Designing a minibinder against a RelE/ParE family toxin

The target is a type II toxin-antitoxin system RelE/ParE family toxin from Trichonephila, or possibly one domain of it.

Target sequence: MYTIVYAKTARDIFSNLCGRQKDHLELTKEKLVEDPYRHSKPLKGKDHKGVRSARFGRHRILLRVDQEMSQVTIVGGDDRGRVYLH

Starting binder: GKEEEQDRANDLLLQAMRANNRKLMRVVRNVKSMSPEEALRRLRGLLAELEQAFKKYGPKADDLRRAFFEAQRRKILDAIARVKAAA

Predicted starting complex, target first:
Amino acid sequence: MYTIVYAKTARDIFSNLCGRQKDHLELTKEKLVEDPYRHSKPLKGKDHKGVRSARFGRHRILLRVDQEMSQVTIVGGDDRGRVYLH
Amino acid sequence: GKEEEQDRANDLLLQAMRANNRKLMRVVRNVKSMSPEEALRRLRGLLAELEQAFKKYGPKADDLRRAFFEAQRRKILDAIARVKAAA
Repeated sequence: MYTIVYAKTARDIFSNLCGRQKDHLELTKEKLVEDPYRHSKPLKGKDHKGVRSARFGRHRILLRVDQEMSQVTIVGGDDRGRVYLH
Repeated sequence: GKEEEQDRANDLLLQAMRANNRKLMRVVRNVKSMSPEEALRRLRGLLAELEQAFKKYGPKADDLRRAFFEAQRRKILDAIARVKAAA
């Protein structure tokens, strides 16, 4: 069972979602809490080591998993097709 | 320097929190096979250990590790509440 934490730089990335989009985000976060490896995919590229991606609609959540902490860190995302990392 | 000091605090706090989480998972996994009193004793001990680690390393750690601490603290408090509700 995992918990979700937002990196400081990612804290507000989804603040402009409407109610339906917020509901989809929360459902996706529930899946990540249950099993982040099953519900995300590795992001390719040498500058994205350890970063995984999960989709909800046309948006993406970028995340890292700390298995020993049972913790998912949201490190970025995109509500317009952009991808943030750092 | 201050960056080295923060890196050291980050590492030590994270190490302590990972150990804390391993112990928490063992208590949660075995909670039905122990008395509520024993479960609460163990969970409260884990909370105290976590808070002591944060007192020692947290002020010099970065915001992300402090957020990890708050999430871990909430996990333990939720576990305590569940044991109390089931007792």

All structures and binding effects described here are computational predictions, not experimental measurements.

1. What happens when the binder takes L14P, Q72R and K75D together? Its Leu14, in helix 1, and Gln72, in helix 3, both rest against target Met69. Lys75 lies against target Thr3 and hydrogen-bonds to the Met69 backbone. Result: The mutant is predicted to bind far worse, with no reliable placement on the target. Proline may distort the helix, and aspartate cannot replace lysine as a hydrogen-bond donor.

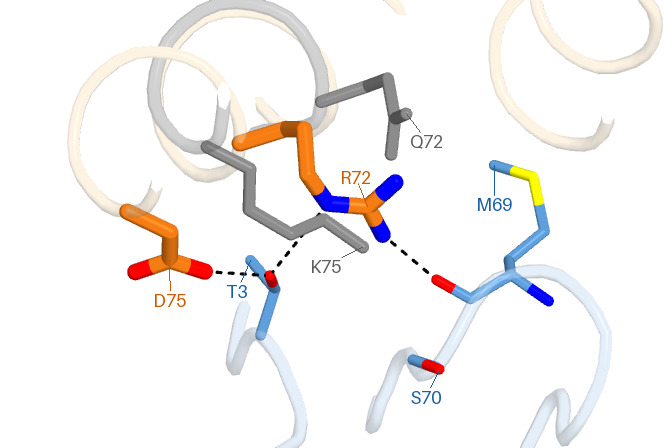
Q72R and K75D near target Thr3, Met69 and Ser70, with old side chains gray, new ones orange and target residues blue. Throughout, dashed lines are the polar contacts of just the one model drawn; a bond that most other predictions lack is treated as absent in the text.

2. How do L14N, L64M and K75I fare? Binder Leu14 and Lys75 flank target Met69, while Leu64, in helix 3, only grazes target Val5, Ala7 and Thr73. Result: The calculation strongly disfavors them and finds no convincing arrangement. Polar asparagine may be a poor neighbor for methionine, though any of the swaps could be responsible.

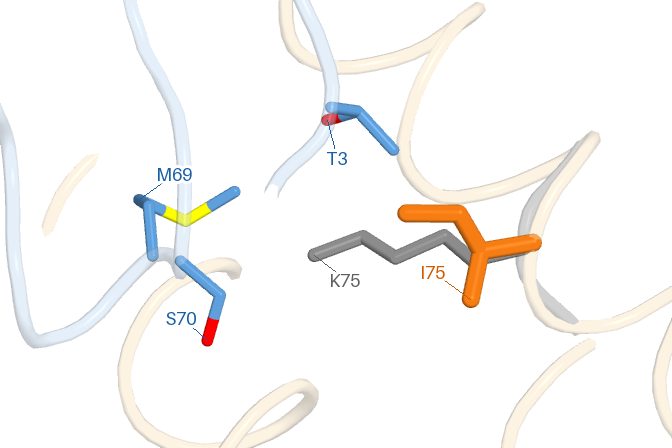
K75I overlaid on the parent's pose, with target Thr3, Met69 and Ser70.

3. What do V28E, D63P and R74Q do? Binder Val28 and Arg74 have no lasting target contact, whereas Asp63, in helix 3, forms a salt bridge with Lys8 in a target loop. Result: The modelled interaction gets weaker. Pro63 still touches Lys8, and the other new residues stay clear of the target. The lost charge pair, or proline's strain on the helix, may explain the decline.

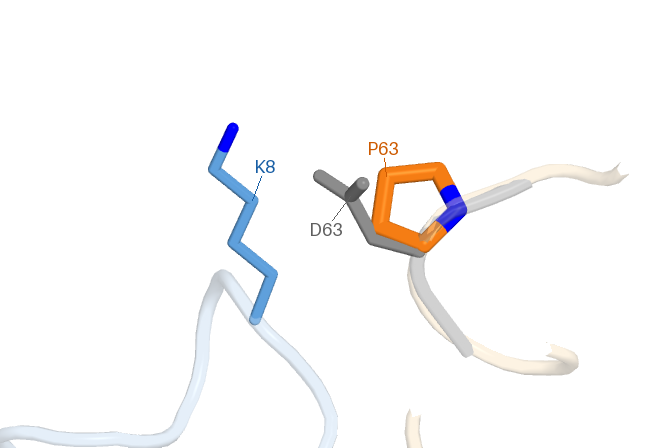
D63P beside target Lys8.

4. Does the pair A67D and F68L help or hurt? In helix 3, binder Ala67 brushes target Val5, and Phe68 lies across the target's strand residues Val5 and Gln71. Result: This mutant scores far below the parent sequence, and its position is uncertain. A charge beside nonpolar Val5 could be costly, and leucine may fit the strand surface poorly.

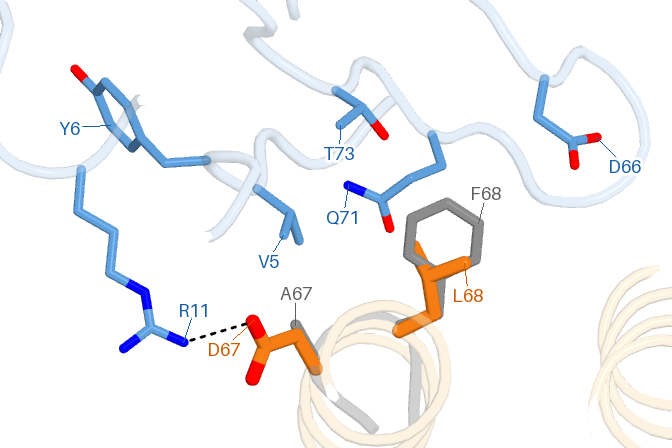
F68L and A67D with target Val5, Tyr6, Arg11, Asp66, Gln71 and Thr73.

5. What if F68L comes with Q72G instead? Binder Phe68 covers target Val5 and Gln71, and Gln72, one turn along, meets target Met69. Result: The modelled interface deteriorates sharply, leaving no dependable docking. Glycine removes a side chain and tends to loosen helices. Leu68 is shared with the previous mutant, making it a suspect without isolating its effect.

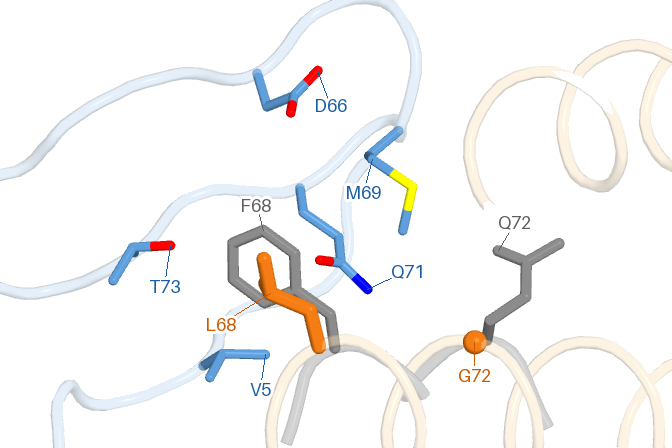
F68L and Q72G with target Val5, Asp66, Met69, Gln71 and Thr73.

6. Where do R18L, L64H and F68Y lead? Binder Arg18, in helix 1, forms a salt bridge with target Asp66 and leans on Glu68 and Met69. Binder Leu64 and Phe68 sit by target Val5. Result: Predicted binding is much worse, and no trustworthy complex emerges. Leucine cannot pair with an acid, which is one plausible cause, but the polar rings at 64 and 68 may also matter.

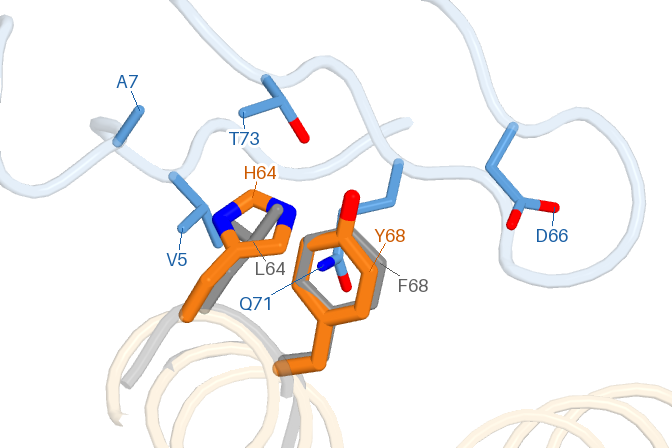
F68Y and L64H superimposed on the parent's pose, with target Val5, Ala7, Asp66, Gln71 and Thr73.

7. What about the chemically conservative swaps R18K and L64I? Binder Arg18 pairs with target Asp66, and Leu64 skims target Val5, Ala7 and Thr73. Result: The mutant is heavily disfavored by the calculation, which cannot place it with confidence. Lysine keeps the charge but may lack the reach of arginine's broad guanidinium group. Isoleucine, branched near the backbone, also suits a helix less well than leucine.

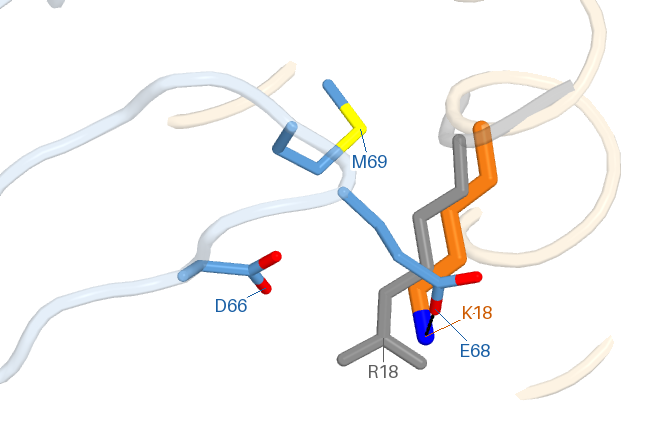
R18K with target Asp66, Glu68 and Met69.

8. How does the binder respond to N21H, M25S and Q72V? Its Asn21, in helix 1, hydrogen-bonds to target Ser70 and the backbone of Glu68 and Met69. Binder Met25 just reaches Ser70, and Gln72 touches Met69. Result: The modelled interaction gets much weaker, with no settled orientation. Histidine may not reproduce the hydrogen-bond geometry of the small amide, although the other swaps trim contacting side chains too.

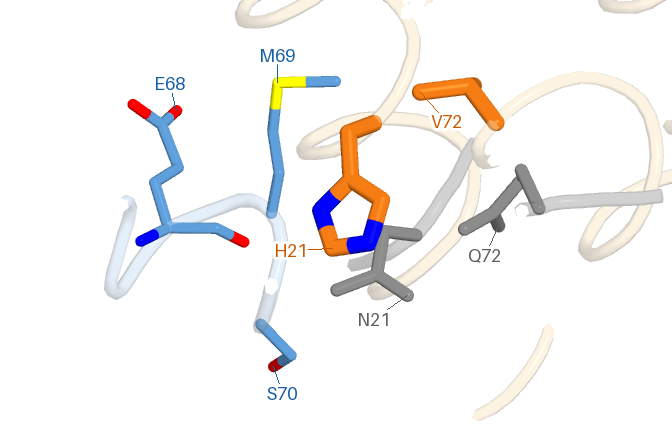
N21H and Q72V with target Glu68, Met69 and Ser70.

9. What follows from Q72K and K75A? Binder Gln72 rests on target Met69, while Lys75 touches target Thr3 and bonds to the Met69 backbone. Result: The modelled interface improves, and this mutant becomes the parent sequence. Lys72 contacts Thr3 and Met69 and hydrogen-bonds to the backbone of Met69 and Ser70, while Ala75 only grazes Thr3. Binder Arg18 also gains a salt bridge with target Glu68. The lysine's job seems to have moved one helical turn, perhaps to a better spot for reaching backbone carbonyls.

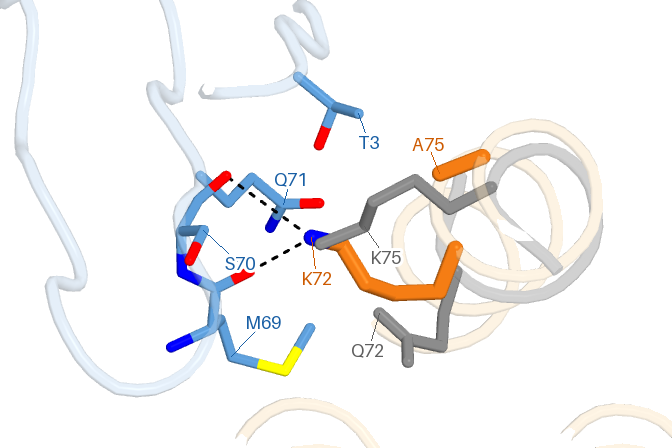
Q72K and K75A with target Thr3, Met69, Ser70 and Gln71.

10. How do M17S and N21F compare with this parent? Binder Met17 and Asn21 both touch target Met69 from helix 1, and Asn21 bonds to target Ser70 and the Glu68 backbone. Result: They score far below it, and the binder has no reliable placement. Serine offers little nonpolar surface, and phenylalanine is bulky and cannot make asparagine's hydrogen bonds, so either could be at fault.

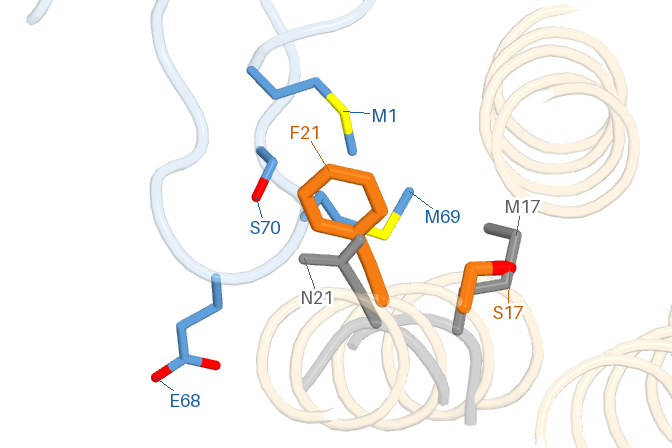
N21F and M17S laid over the parent's pose, with target Met1, Glu68, Met69 and Ser70.

11. What if the binder's charged groups trade places through R18K and K72R? Arg18 pairs with target Asp66 and Glu68. Lys72 touches target Thr3 and Met69 and bonds to the backbone of Met69 and Ser70. Result: The mutant is predicted to bind far worse. Lys18 keeps the Glu68 salt bridge but loses Asp66, and Arg72 retains only its Met69 contacts. With the charges unchanged, side-chain length and shape probably make the difference.

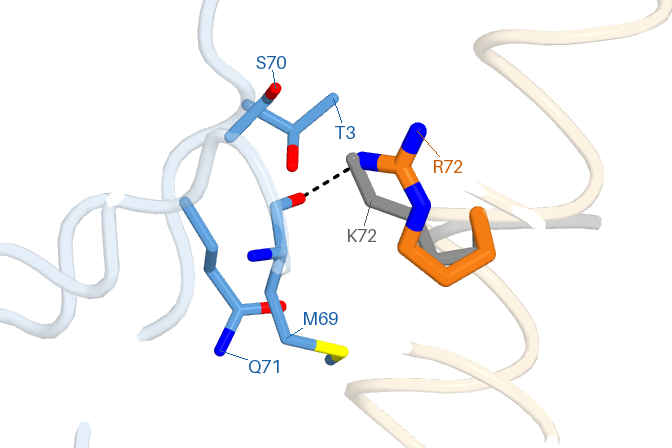
K72R with target Thr3, Met69, Ser70 and Gln71.

12. What comes of F68Q, F69Y and A75Q in helix 3? Binder Phe68 now lies against target Val5, Met69 and Gln71. Phe69 has no persistent target contact, and Ala75 brushes target Thr3. Result: The calculation favors this mutant, making it the parent sequence. Binder Gln68 hydrogen-bonds with target Gln71, including through backbone, Gln75 settles against Thr3, and Tyr69 stays off the interface. The new polar pairing may outweigh the lost ring contacts, along with the loss of binder Arg18's bridge to Glu68 and Lys72's bond to Ser70.

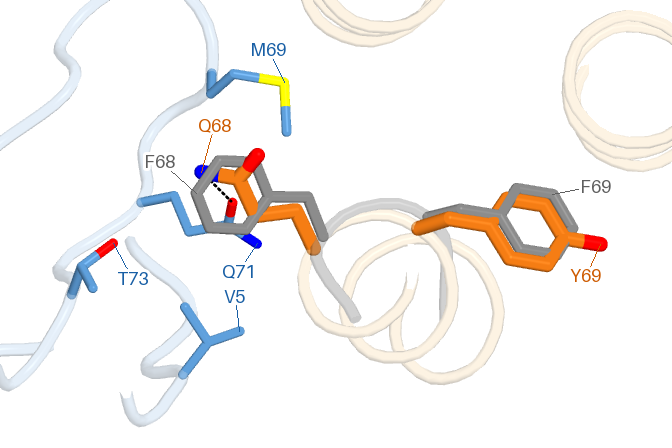
F68Q and F69Y with target Val5, Met69, Gln71 and Thr73.

13. What is the effect of R18N, L64T and A67D? Binder Arg18 holds its salt bridge with target Asp66, while Leu64 and Ala67 lightly touch target Val5. Result: A large deterioration of the modelled interface follows, with no credible docking. Short, neutral asparagine cannot keep the salt bridge, and aspartate again sits near a nonpolar side chain. Both are plausible liabilities, and Thr64 may add to them.

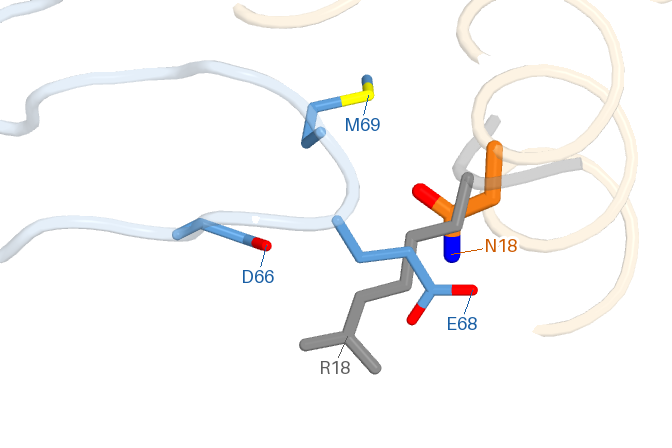
R18N with target Asp66, Glu68 and Met69.

14. Do M17L and A71T change the picture? Binder Met17 rests against target Met69, and Ala71, in helix 3, skims target Thr3, Val5 and Gln71. Result: The mutant scores below the parent sequence. Leu17 still meets Met69 and Thr71 presses on Thr3, while binder Leu64 and Gln68 gain contact with target Thr73 and Met69, respectively. These contacts do not explain the decline.

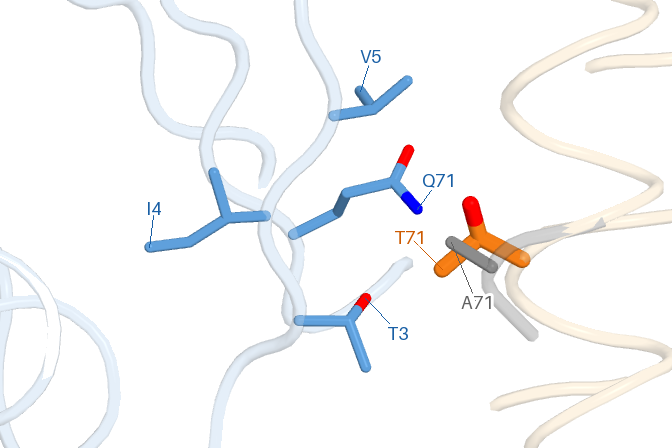
A71T with target Thr3, Ile4, Val5 and Gln71.

15. How do D63W and L64D perform? Binder Asp63 forms a salt bridge with target Lys8, and Leu64 makes only glancing contact with target Val5, Ala7 and Thr73. Result: The modelled interaction gets stronger, so this mutant is the new parent sequence. Trp63 spreads over target Ala7, Lys8 and Arg11, Asp64 hydrogen-bonds to the Lys8 backbone, and binder Lys72 gains contact with target Gln71. A broad ring suits the long stems of lysine and arginine, and a carboxylate can accept a bond from a backbone NH. Together they probably more than replace the salt bridge.

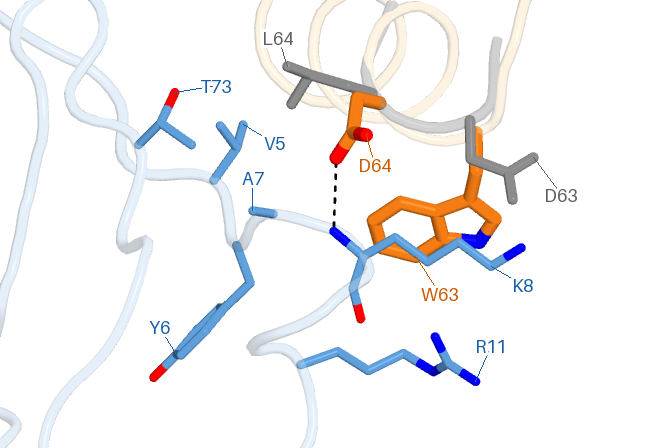
D63W and L64D with target Val5, Tyr6, Ala7, Lys8, Arg11 and Thr73.

16. What do R22H and D64Q bring? Binder Arg22, in helix 1, only brushes target Glu68, and Asp64 bonds to the target's Lys8 backbone. Result: Predicted binding is worse. His22 remains marginal, and Gln64 bonds to the backbone of both Tyr6 and Lys8. However, binder Trp63 loses target Ala7 and Lys72 loses target Gln71. The longer side chain may shift helix 3, or the charges removed at 22 and 64 may matter.

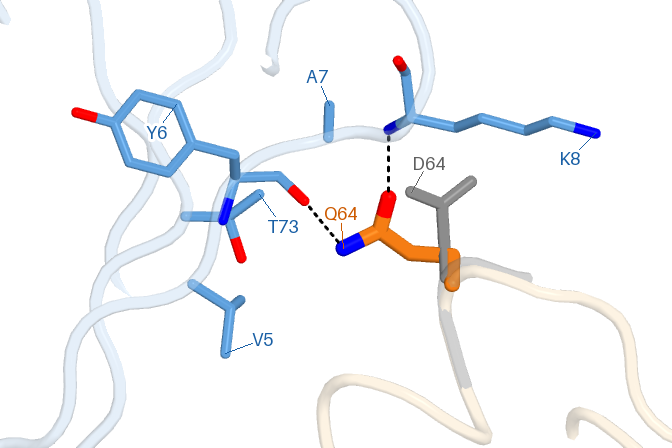
D64Q with target Val5, Tyr6, Ala7, Lys8 and Thr73.

17. And what of W63D, D64Q and K72Q? Binder Trp63 covers target Ala7, Lys8 and Arg11, and Asp64 bonds to the Lys8 backbone. Lys72 touches target Met69 and Gln71 and bonds to the Met69 backbone. Result: The mutant scores far below the parent sequence. Asp63 restores the Lys8 salt bridge and binder Arg18 regains its bridge to target Glu68, but Gln64 and Gln72 make no backbone bonds and Gln75 leaves target Thr3. The salt bridges apparently cannot offset the lost packing and hydrogen bonds.

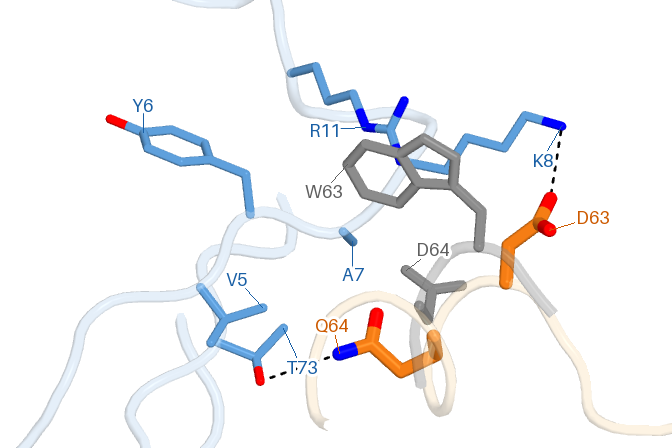
W63D and D64Q with target Val5, Tyr6, Ala7, Lys8, Arg11 and Thr73.

The best design overall is mutant 15, which carries D63W, L64D, F68Q, F69Y, Q72K and K75Q. It is predicted to bind far better than the starting binder, and its modelled interface is a confident one.

Final binder: GKEEEQDRANDLLLQAMRANNRKLMRVVRNVKSMSPEEALRRLRGLLAELEQAFKKYGPKADWDRRAQYEAKRRQILDAIARVKAAA

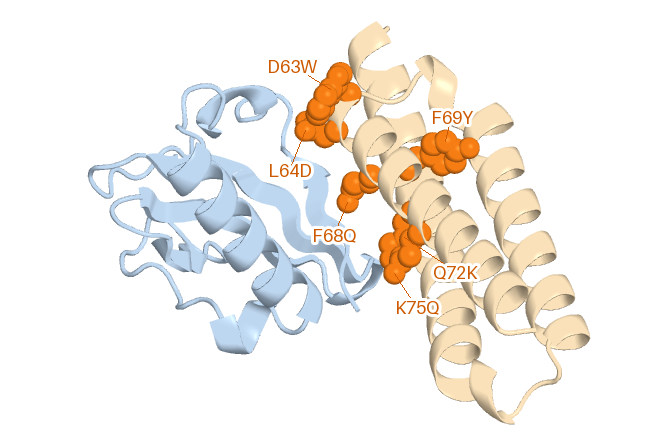
The whole final complex, with the target pale blue, the binder pale orange and side chains that differ from the start as orange spheres.

What does this target want from a binder? Since the swaps always come in groups, the preferences at single positions are inferences. In helix 1, the predictions favor nonpolar Leu14 and Met17 against target Met69, long, positive Arg18 reaching target Asp66, and the small amide of Asn21 bonding to target Ser70 and the Glu68 backbone. Every mutant altering any of these positions scores below its parent.

In helix 3, they favor a large aromatic, Trp63, over target Ala7, Lys8 and Arg11, with the short acceptor Asp64 at the Lys8 backbone. Further along, they favor Gln68 pairing with target Gln71, Lys72 donating a hydrogen bond to the Met69 backbone, and Gln75 resting on target Thr3.

The calculations argue against mutants with proline in these helices, aspartate at binder position 67, leucine or tyrosine at 68, or a ring at 21. They also caution against treating lysine and arginine as interchangeable at 18 and 72, or assuming that an added contact means stronger predicted binding.